The target is an SRPBCC family protein from Planotetraspora.

Target sequence: MRYEWGEYAFDGAVTVECPSADVLRWLVMPDLMSRWIAGLEAVTLIDSQPDVVGAHTRLDYGGGARSPGTFHGEVVELSDQILIRCYRPAFAQDKYERTVRYDLRAIGAATALRCSVQTRLLGVPAVLRRLPQRNEQVHLNRSLERLRSLAGGRQQLPLLRRIRDSGLQAQPL

Starting minibinder sequence: MTRQEELLEEARRLADEALEDGKISDNVYFMLRYRFVIFAQSDSPHVNDDIEAVIEALKEVARQ

Structure prediction before any mutation:
Amino acid sequence: MRYEWGEYAFDGAVTVECPSADVLRWLVMPDLMSRWIAGLEAVTLIDSQPDVVGAHTRLDYGGGARSPGTFHGEVVELSDQILIRCYRPAFAQDKYERTVRYDLRAIGAATALRCSVQTRLLGVPAVLRRLPQRNEQVHLNRSLERLRSLAGGRQQLPLLRRIRDSGLQAQPL
Amino acid sequence: MTRQEELLEEARRLADEALEDGKISDNVYFMLRYRFVIFAQSDSPHVNDDIEAVIEALKEVARQ
């Protein structure tokens, strides 16, 4: 069978009521990523600083036995306006690639944030390739809304809920 | 057990079988297992229809 690339793409956007530097911290810091990315159980920094090109993280998605996958993400572009990560599973690095791009634009004291996700993989049967991506879109939108709420509404969150939701006194690494 | 959880259990079983039978490769299996995590957390009113579509697609794959 001849291998051909399949592509899946979707994007979403939110306006976050904080400066872009703060939004960028929420995008790059492992302990902050786990707070807004739906389904993400752990993020582990591997052999680098989190906020540099080449930063390497391991992402563990939840579900236990239902989610066998671990992604290894590398920052391939980072500036005040752009973050790009490329994710690959360890066992299929040349057959699966997921690129996540964040575009940040300052609007006064707020940030317009857009997230674009592109997944490429080889050898997907046609019947599977045609399946709708709307749940992935819903998942992205839910995650971006969490980010907006946590980063932009921190002053409005009840102190007790913010402490418990963030795990400030017990955040594991 | 909710209907969504029942469908996901079925979808996982069919994906496991397809991998074991050599009908899908490791990278396709990985993609499906990631999608199942997304389905489990989805608030979409169409999520069960989408899981059923995956189940039917996996049944078709098994017949090849």

Every structure and binding effect described here comes from computation, and none has been measured.

What happens when N27S shortens a side chain in the binder's second helix?

The design ranks worse, and the starting sequence remains the working design. N27 lies against the target's K95 and hydrogen-bonds to the backbone of both K95 and L122. Serine stays in contact with K95 but makes neither bond, probably because it is too short to bridge the two loops.

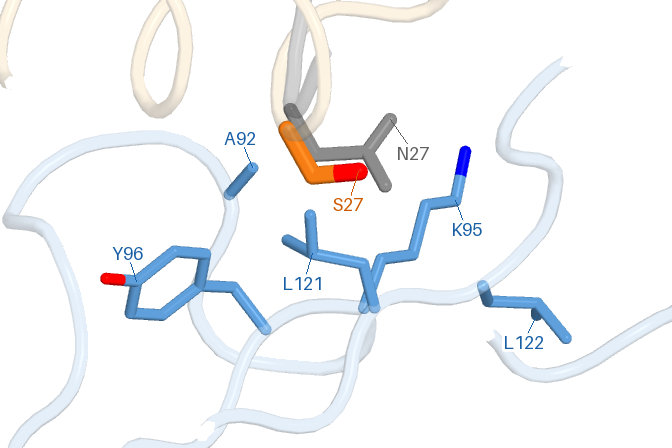
N27S is shown near target K95 and L122, with the old side chain gray, the new one orange and target residues blue. Throughout, dashed lines are the polar contacts of just the one model drawn; some don't hold up in repeat predictions, and the text doesn't count them.

How does Q41N, at the end of the same helix, affect the design?

It is predicted to improve binding and joins the working design. Q41 hydrogen-bonds through its backbone to target R142, whereas the shorter asparagine rests against target G39. Binder V37 also gains contact with target Y61, and binder E60 with target V127, so the benefit may come from how the wider interface settles.

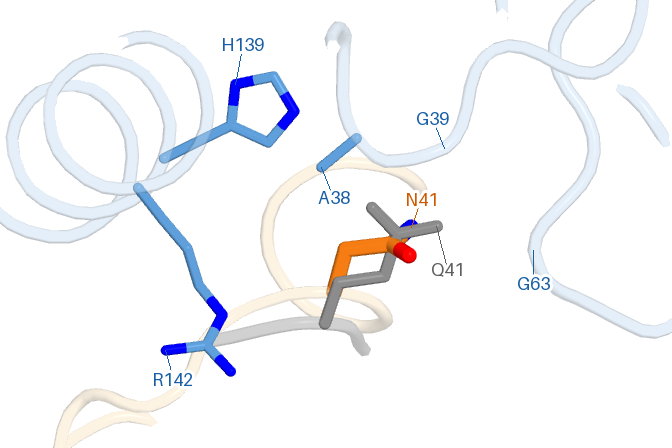
Q41N is shown with target G39, H139 and R142.

What does M31T do in the middle of the second helix?

The change is computed to be unfavorable. Methionine reaches both Y96 and L121 on the target's strands, while threonine keeps only L121. Lost reach is a likely cost, and a side chain that branches close to the backbone also tends to suit a helix less well.

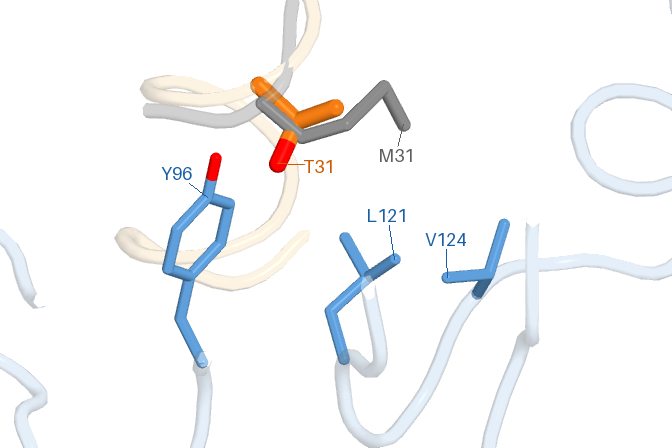
Target Y96, L121 and V124 accompany M31T.

Does S42N matter in the loop after that helix?

The design ranks about the same, so S42 stays. Both side chains hydrogen-bond to target N135, and asparagine also touches target V138. Further contacts appear at binder R33 and N41 without a net gain. Either small polar residue seems able to serve N135.

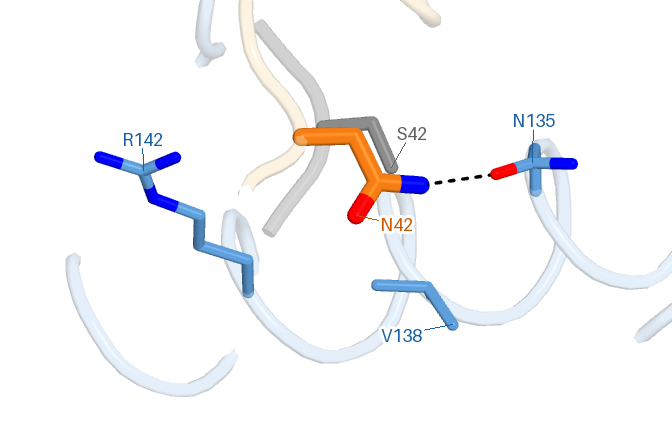
S42N appears beside target N135, V138 and R142.

What about S25M, in the loop before the second helix?

This gives a better predicted binder, and M25 is carried forward alongside N41. Serine only grazes target L122, but methionine lies against both L122 and Y3. Its long, flexible, nonpolar side chain plausibly covers a hydrophobic patch that serine leaves open.

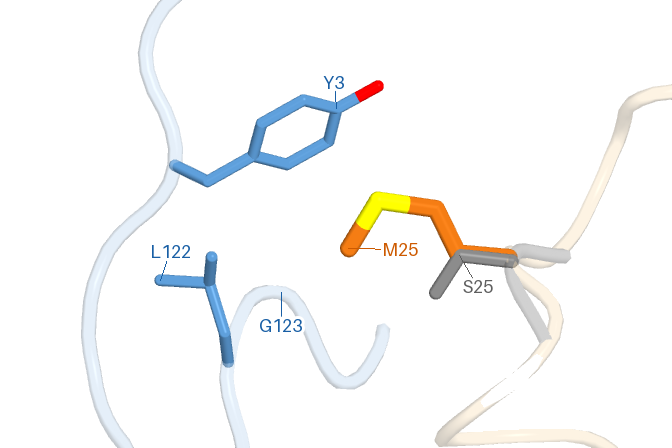
S25M is drawn with target Y3, L122 and G123.

How does the design respond to I38L in the second helix?

Predicted binding is essentially unchanged, and I38 is retained. Isoleucine contacts the target helix at N135 and H139, while leucine contacts E136 and H139. The two are the same size, and exchanging one neighbor for another appears to be an even trade.

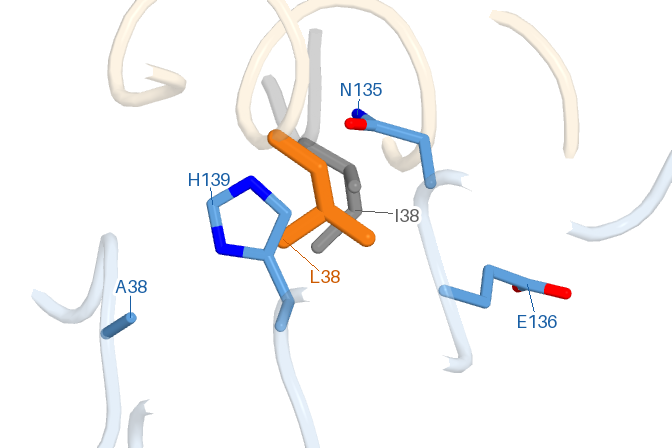
I38L is shown against target N135, E136 and H139.

What comes of A53R, which adds a positive charge to the third helix?

This step ranks level with the working design and is not adopted. A53 has only a glancing contact with target L131. Arginine brings its charge close to the like charge of target R134, which offers no attraction, though the flexible side chain may have enough room to limit the repulsion.

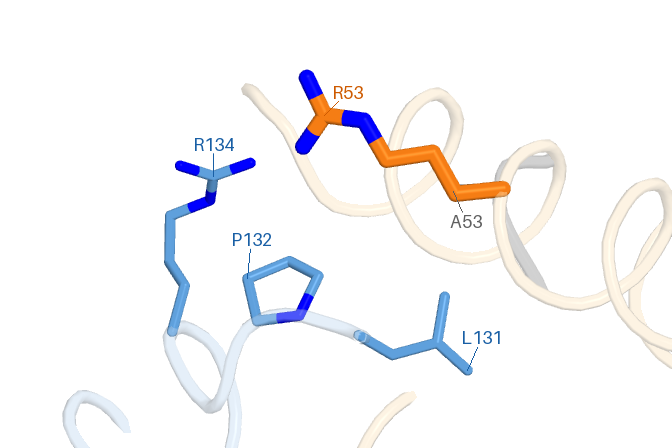
Target L131, P132 and R134 are drawn around A53R.

How does M31I fare in the second helix?

The variant is predicted to bind more weakly. Isoleucine touches target Y96 and L121 just as methionine does, so the contacts do not explain the drop. Like threonine, it branches next to the backbone, which suggests that shape matters here beyond being nonpolar.

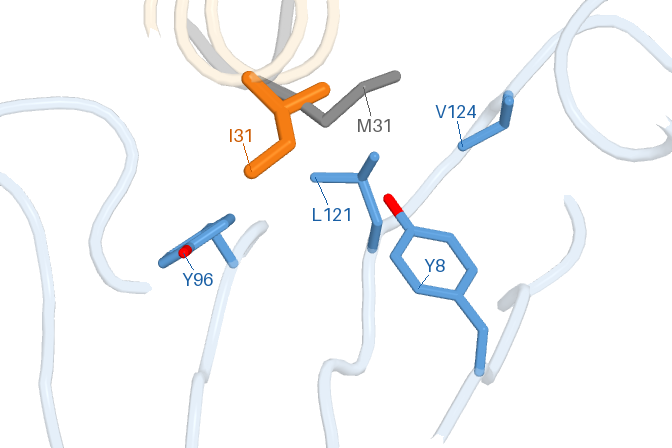
M31I is shown with target Y96, L121 and V124.

What if N27D replaces the binder's amide with an acid of similar shape?

The design ranks far worse. Aspartate still touches target K95 and is assigned a hydrogen bond to the L122 backbone, but the bond to the K95 backbone disappears. Binder M25 also loses target Y3 and L122. A charged aspartate lacks asparagine's donor group, which probably leaves it poorly matched to this spot, even beside a lysine.

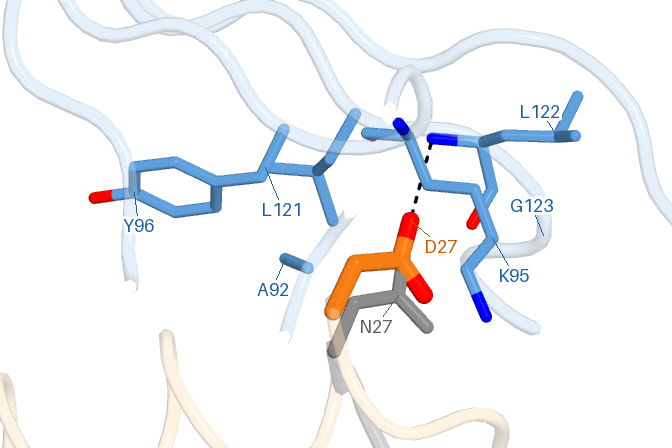
N27D appears among target K95, Y96 and L122.

What is the effect of V61E, near the end of the third helix?

It is predicted to impair binding. Valine sits against target P125 and L128, and glutamate keeps only P125. These nonpolar neighbors offer nothing to balance a negative charge, so a hydrophobic side chain seems the better match.

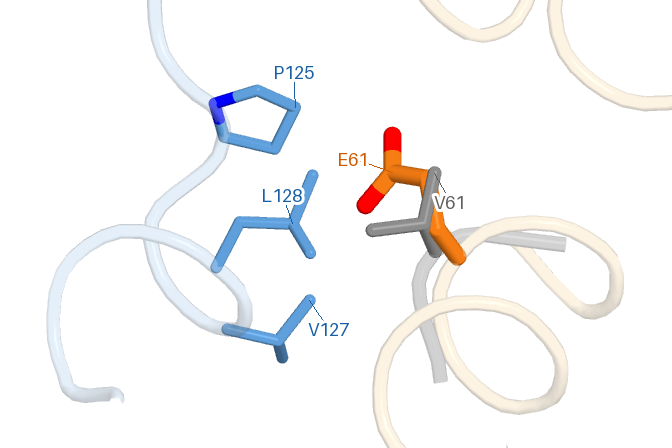
V61E is drawn beside target P125, V127 and L128.

And L58S, one turn earlier in that helix?

It is computed to be roughly neutral, and the working design keeps L58. Leucine contacts target L128, which serine scarcely reaches. Binder L32, A57 and V61 also meet L128, which may make this particular contact dispensable.

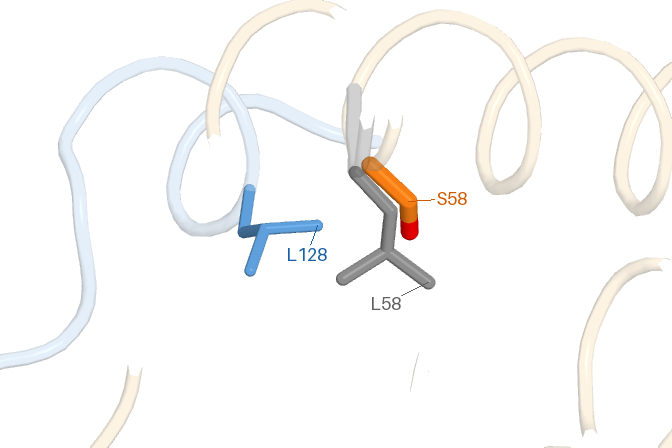
L58S is shown with target L128.

What happens when A57G removes a methyl group from the third helix?

The result is a poorer predicted binder. Alanine fits against target V127 and L128, while glycine hardly touches either, and binder L32 loses its own contact with L128. The methyl group probably fills a small space, and glycine may also loosen the helix.

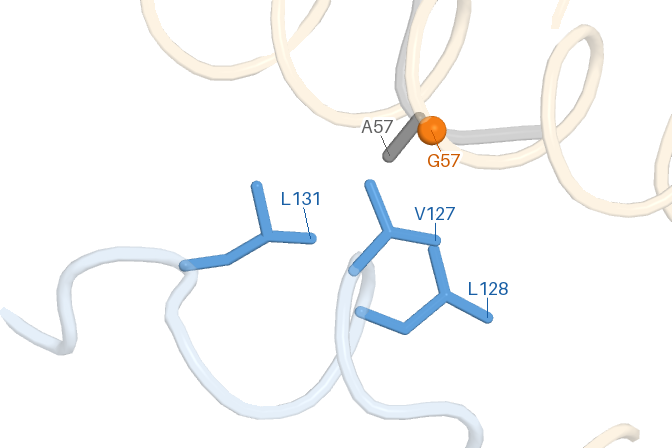
A57G appears with target V127, L128 and L131.

How does M31Q compare with the working design's methionine?

It is predicted to bind more tightly, so Q31 joins M25 and N41. Glutamine preserves the contacts with target Y96 and L121 and adds a hydrogen bond to Y96, which binder N27 now touches too. Unlike threonine and isoleucine, it has no branch near the backbone, and it seems to combine methionine's reach with a useful polar tip.

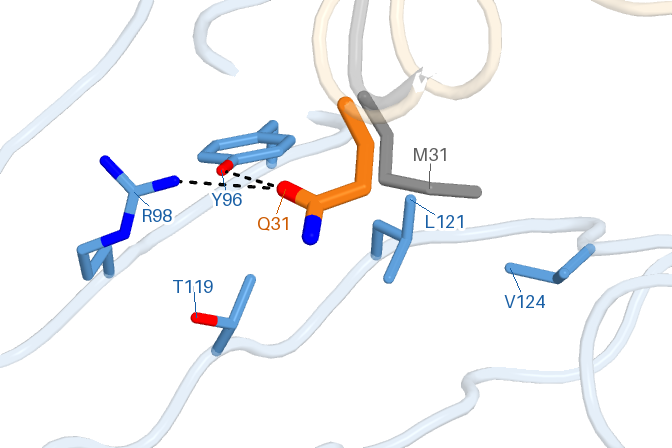
M31Q is shown with target Y96, R98 and L121.

What does the aromatic ring of N27Y do in the second helix?

This change is computed to be strongly unfavorable. Tyrosine spreads across target A92, K95, Y96, L121 and L122 and keeps a bond to the L122 backbone, but loses the one to the K95 backbone. Binder M25 leaves Y3 and L122, and binder D26 loses its salt bridge with K95. Serine, aspartate and tyrosine all break asparagine's pair of backbone bonds, which suggests that the pair matters more than broad contact.

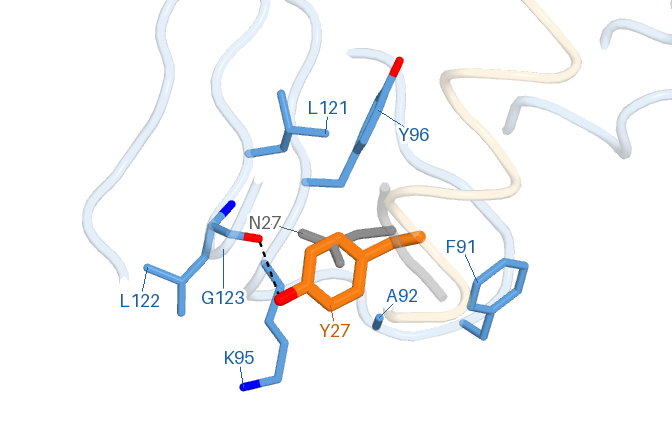
N27Y is drawn among target A92, K95, Y96, L121 and L122.

How does A57Q, a longer polar side chain in the third helix, perform?

It ranks worse. In the current working design, alanine touches target V127, L128 and L131, and glutamine keeps only the first two. Binder L32 also loses L128, and binder M25 loses target L122. The amide finds no hydrogen-bond partner on this nonpolar patch, and its bulk may shift the binder.

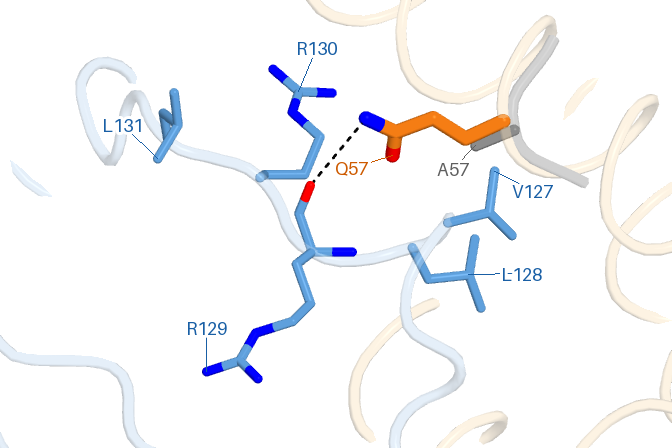
Target V127, L128 and L131 are shown around A57Q.

What follows from M25V in the loop before the second helix?

Predicted binding is weaker. Methionine spans target Y3 and L122, whereas valine merely brushes L122, much as the original serine does. Hydrophobic character alone seems insufficient without the length to reach the patch.

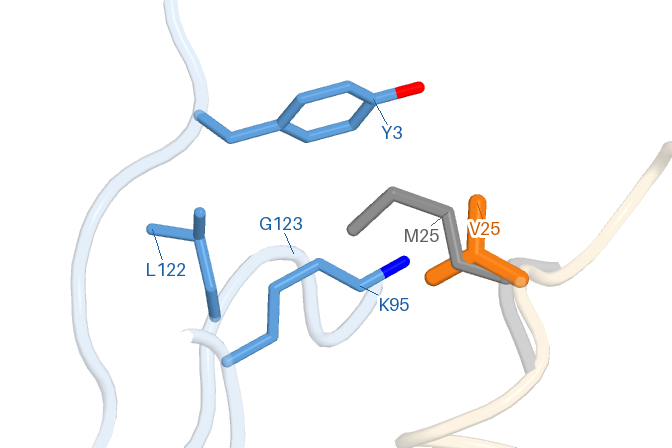
M25V appears near target Y3 and L122.

What does R35I do to the second helix's fit?

The swap is predicted to impair binding. R35 forms a salt bridge with target E136 and a hydrogen bond to the backbone of target P132. Isoleucine can make neither and has no lasting contact with the target. The salt bridge between binder D43 and target R142 goes too, suggesting that R35 helps position the surrounding region.

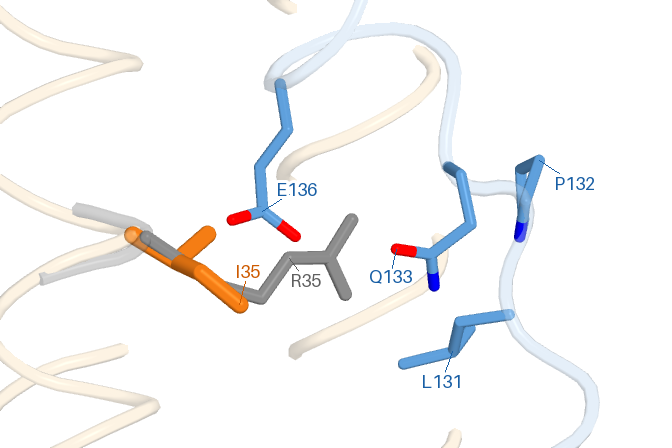
R35I is shown with target P132, Q133 and E136.

How does the larger nonpolar side chain of A57I affect the third helix?

The design ranks worse, and A57 stays. Isoleucine touches the same target residues as alanine: V127, L128 and L131. New contacts appear elsewhere, including a hydrogen bond from binder Q31 to target E136, but binder M25, L32 and S42 lose interactions with L122, L128 and N135, respectively. Glycine, glutamine and isoleucine all cost the L32 contact, so alanine's size may set the spacing here.

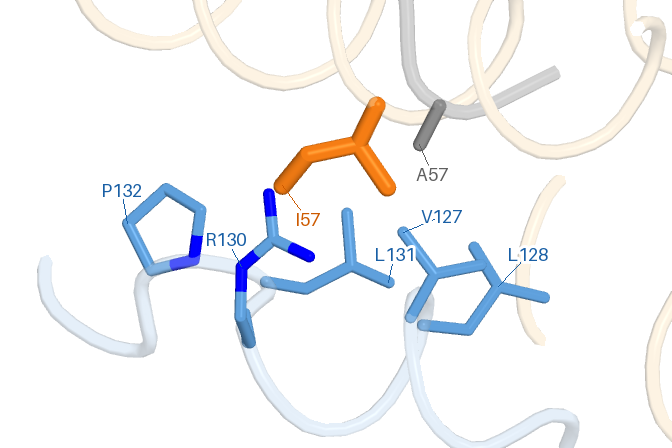
A57I is drawn beside target V127, L128 and L131.

Which design comes out best overall?

It is the working design carrying S25M, M31Q and Q41N. It ranks far better than the start, and its interface is predicted with confidence.

Final sequence: MTRQEELLEEARRLADEALEDGKIMDNVYFQLRYRFVIFANSDSPHVNDDIEAVIEALKEVARQ

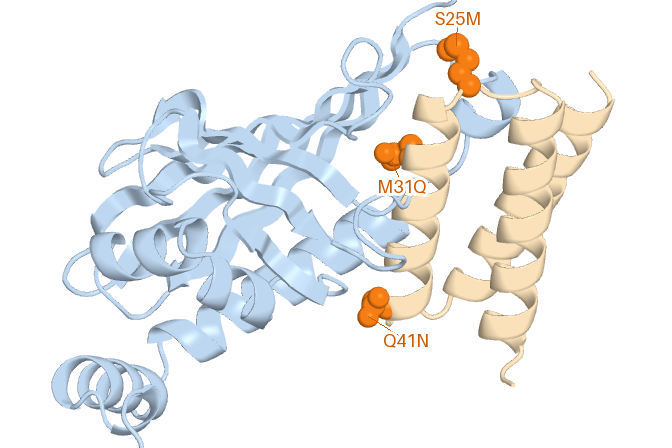
The whole final complex is shown with the target pale blue, the binder pale orange and the side chains that differ from the start as orange spheres.

What does this target want from a binder?

The predictions favor precisely placed polar groups along the binder's second helix: asparagine at 27 for the backbone of target K95 and L122, glutamine at 31 for Y96, and arginine at 35 for E136 and P132. They also favor a long nonpolar side chain at 25 to cover target Y3 and L122, and asparagine over glutamine at 41. On the third helix, alanine at 57 and a nonpolar residue at 61 suit the target's hydrophobic patch around L128.

Binder F30 and Y34 supply aromatic contacts, and D26, D43 and D50 pair with target K95, R142 and R134, although no step tests them directly. Positions 38, 42, 53 and 58 tolerate the changes tried. The predictions argue most strongly against replacing N27, especially with an acid or a large ring. They also disfavor short side chains at 25, branching near the backbone at 31, losing the arginine at 35, shrinking or enlarging A57, and a negative charge at 61.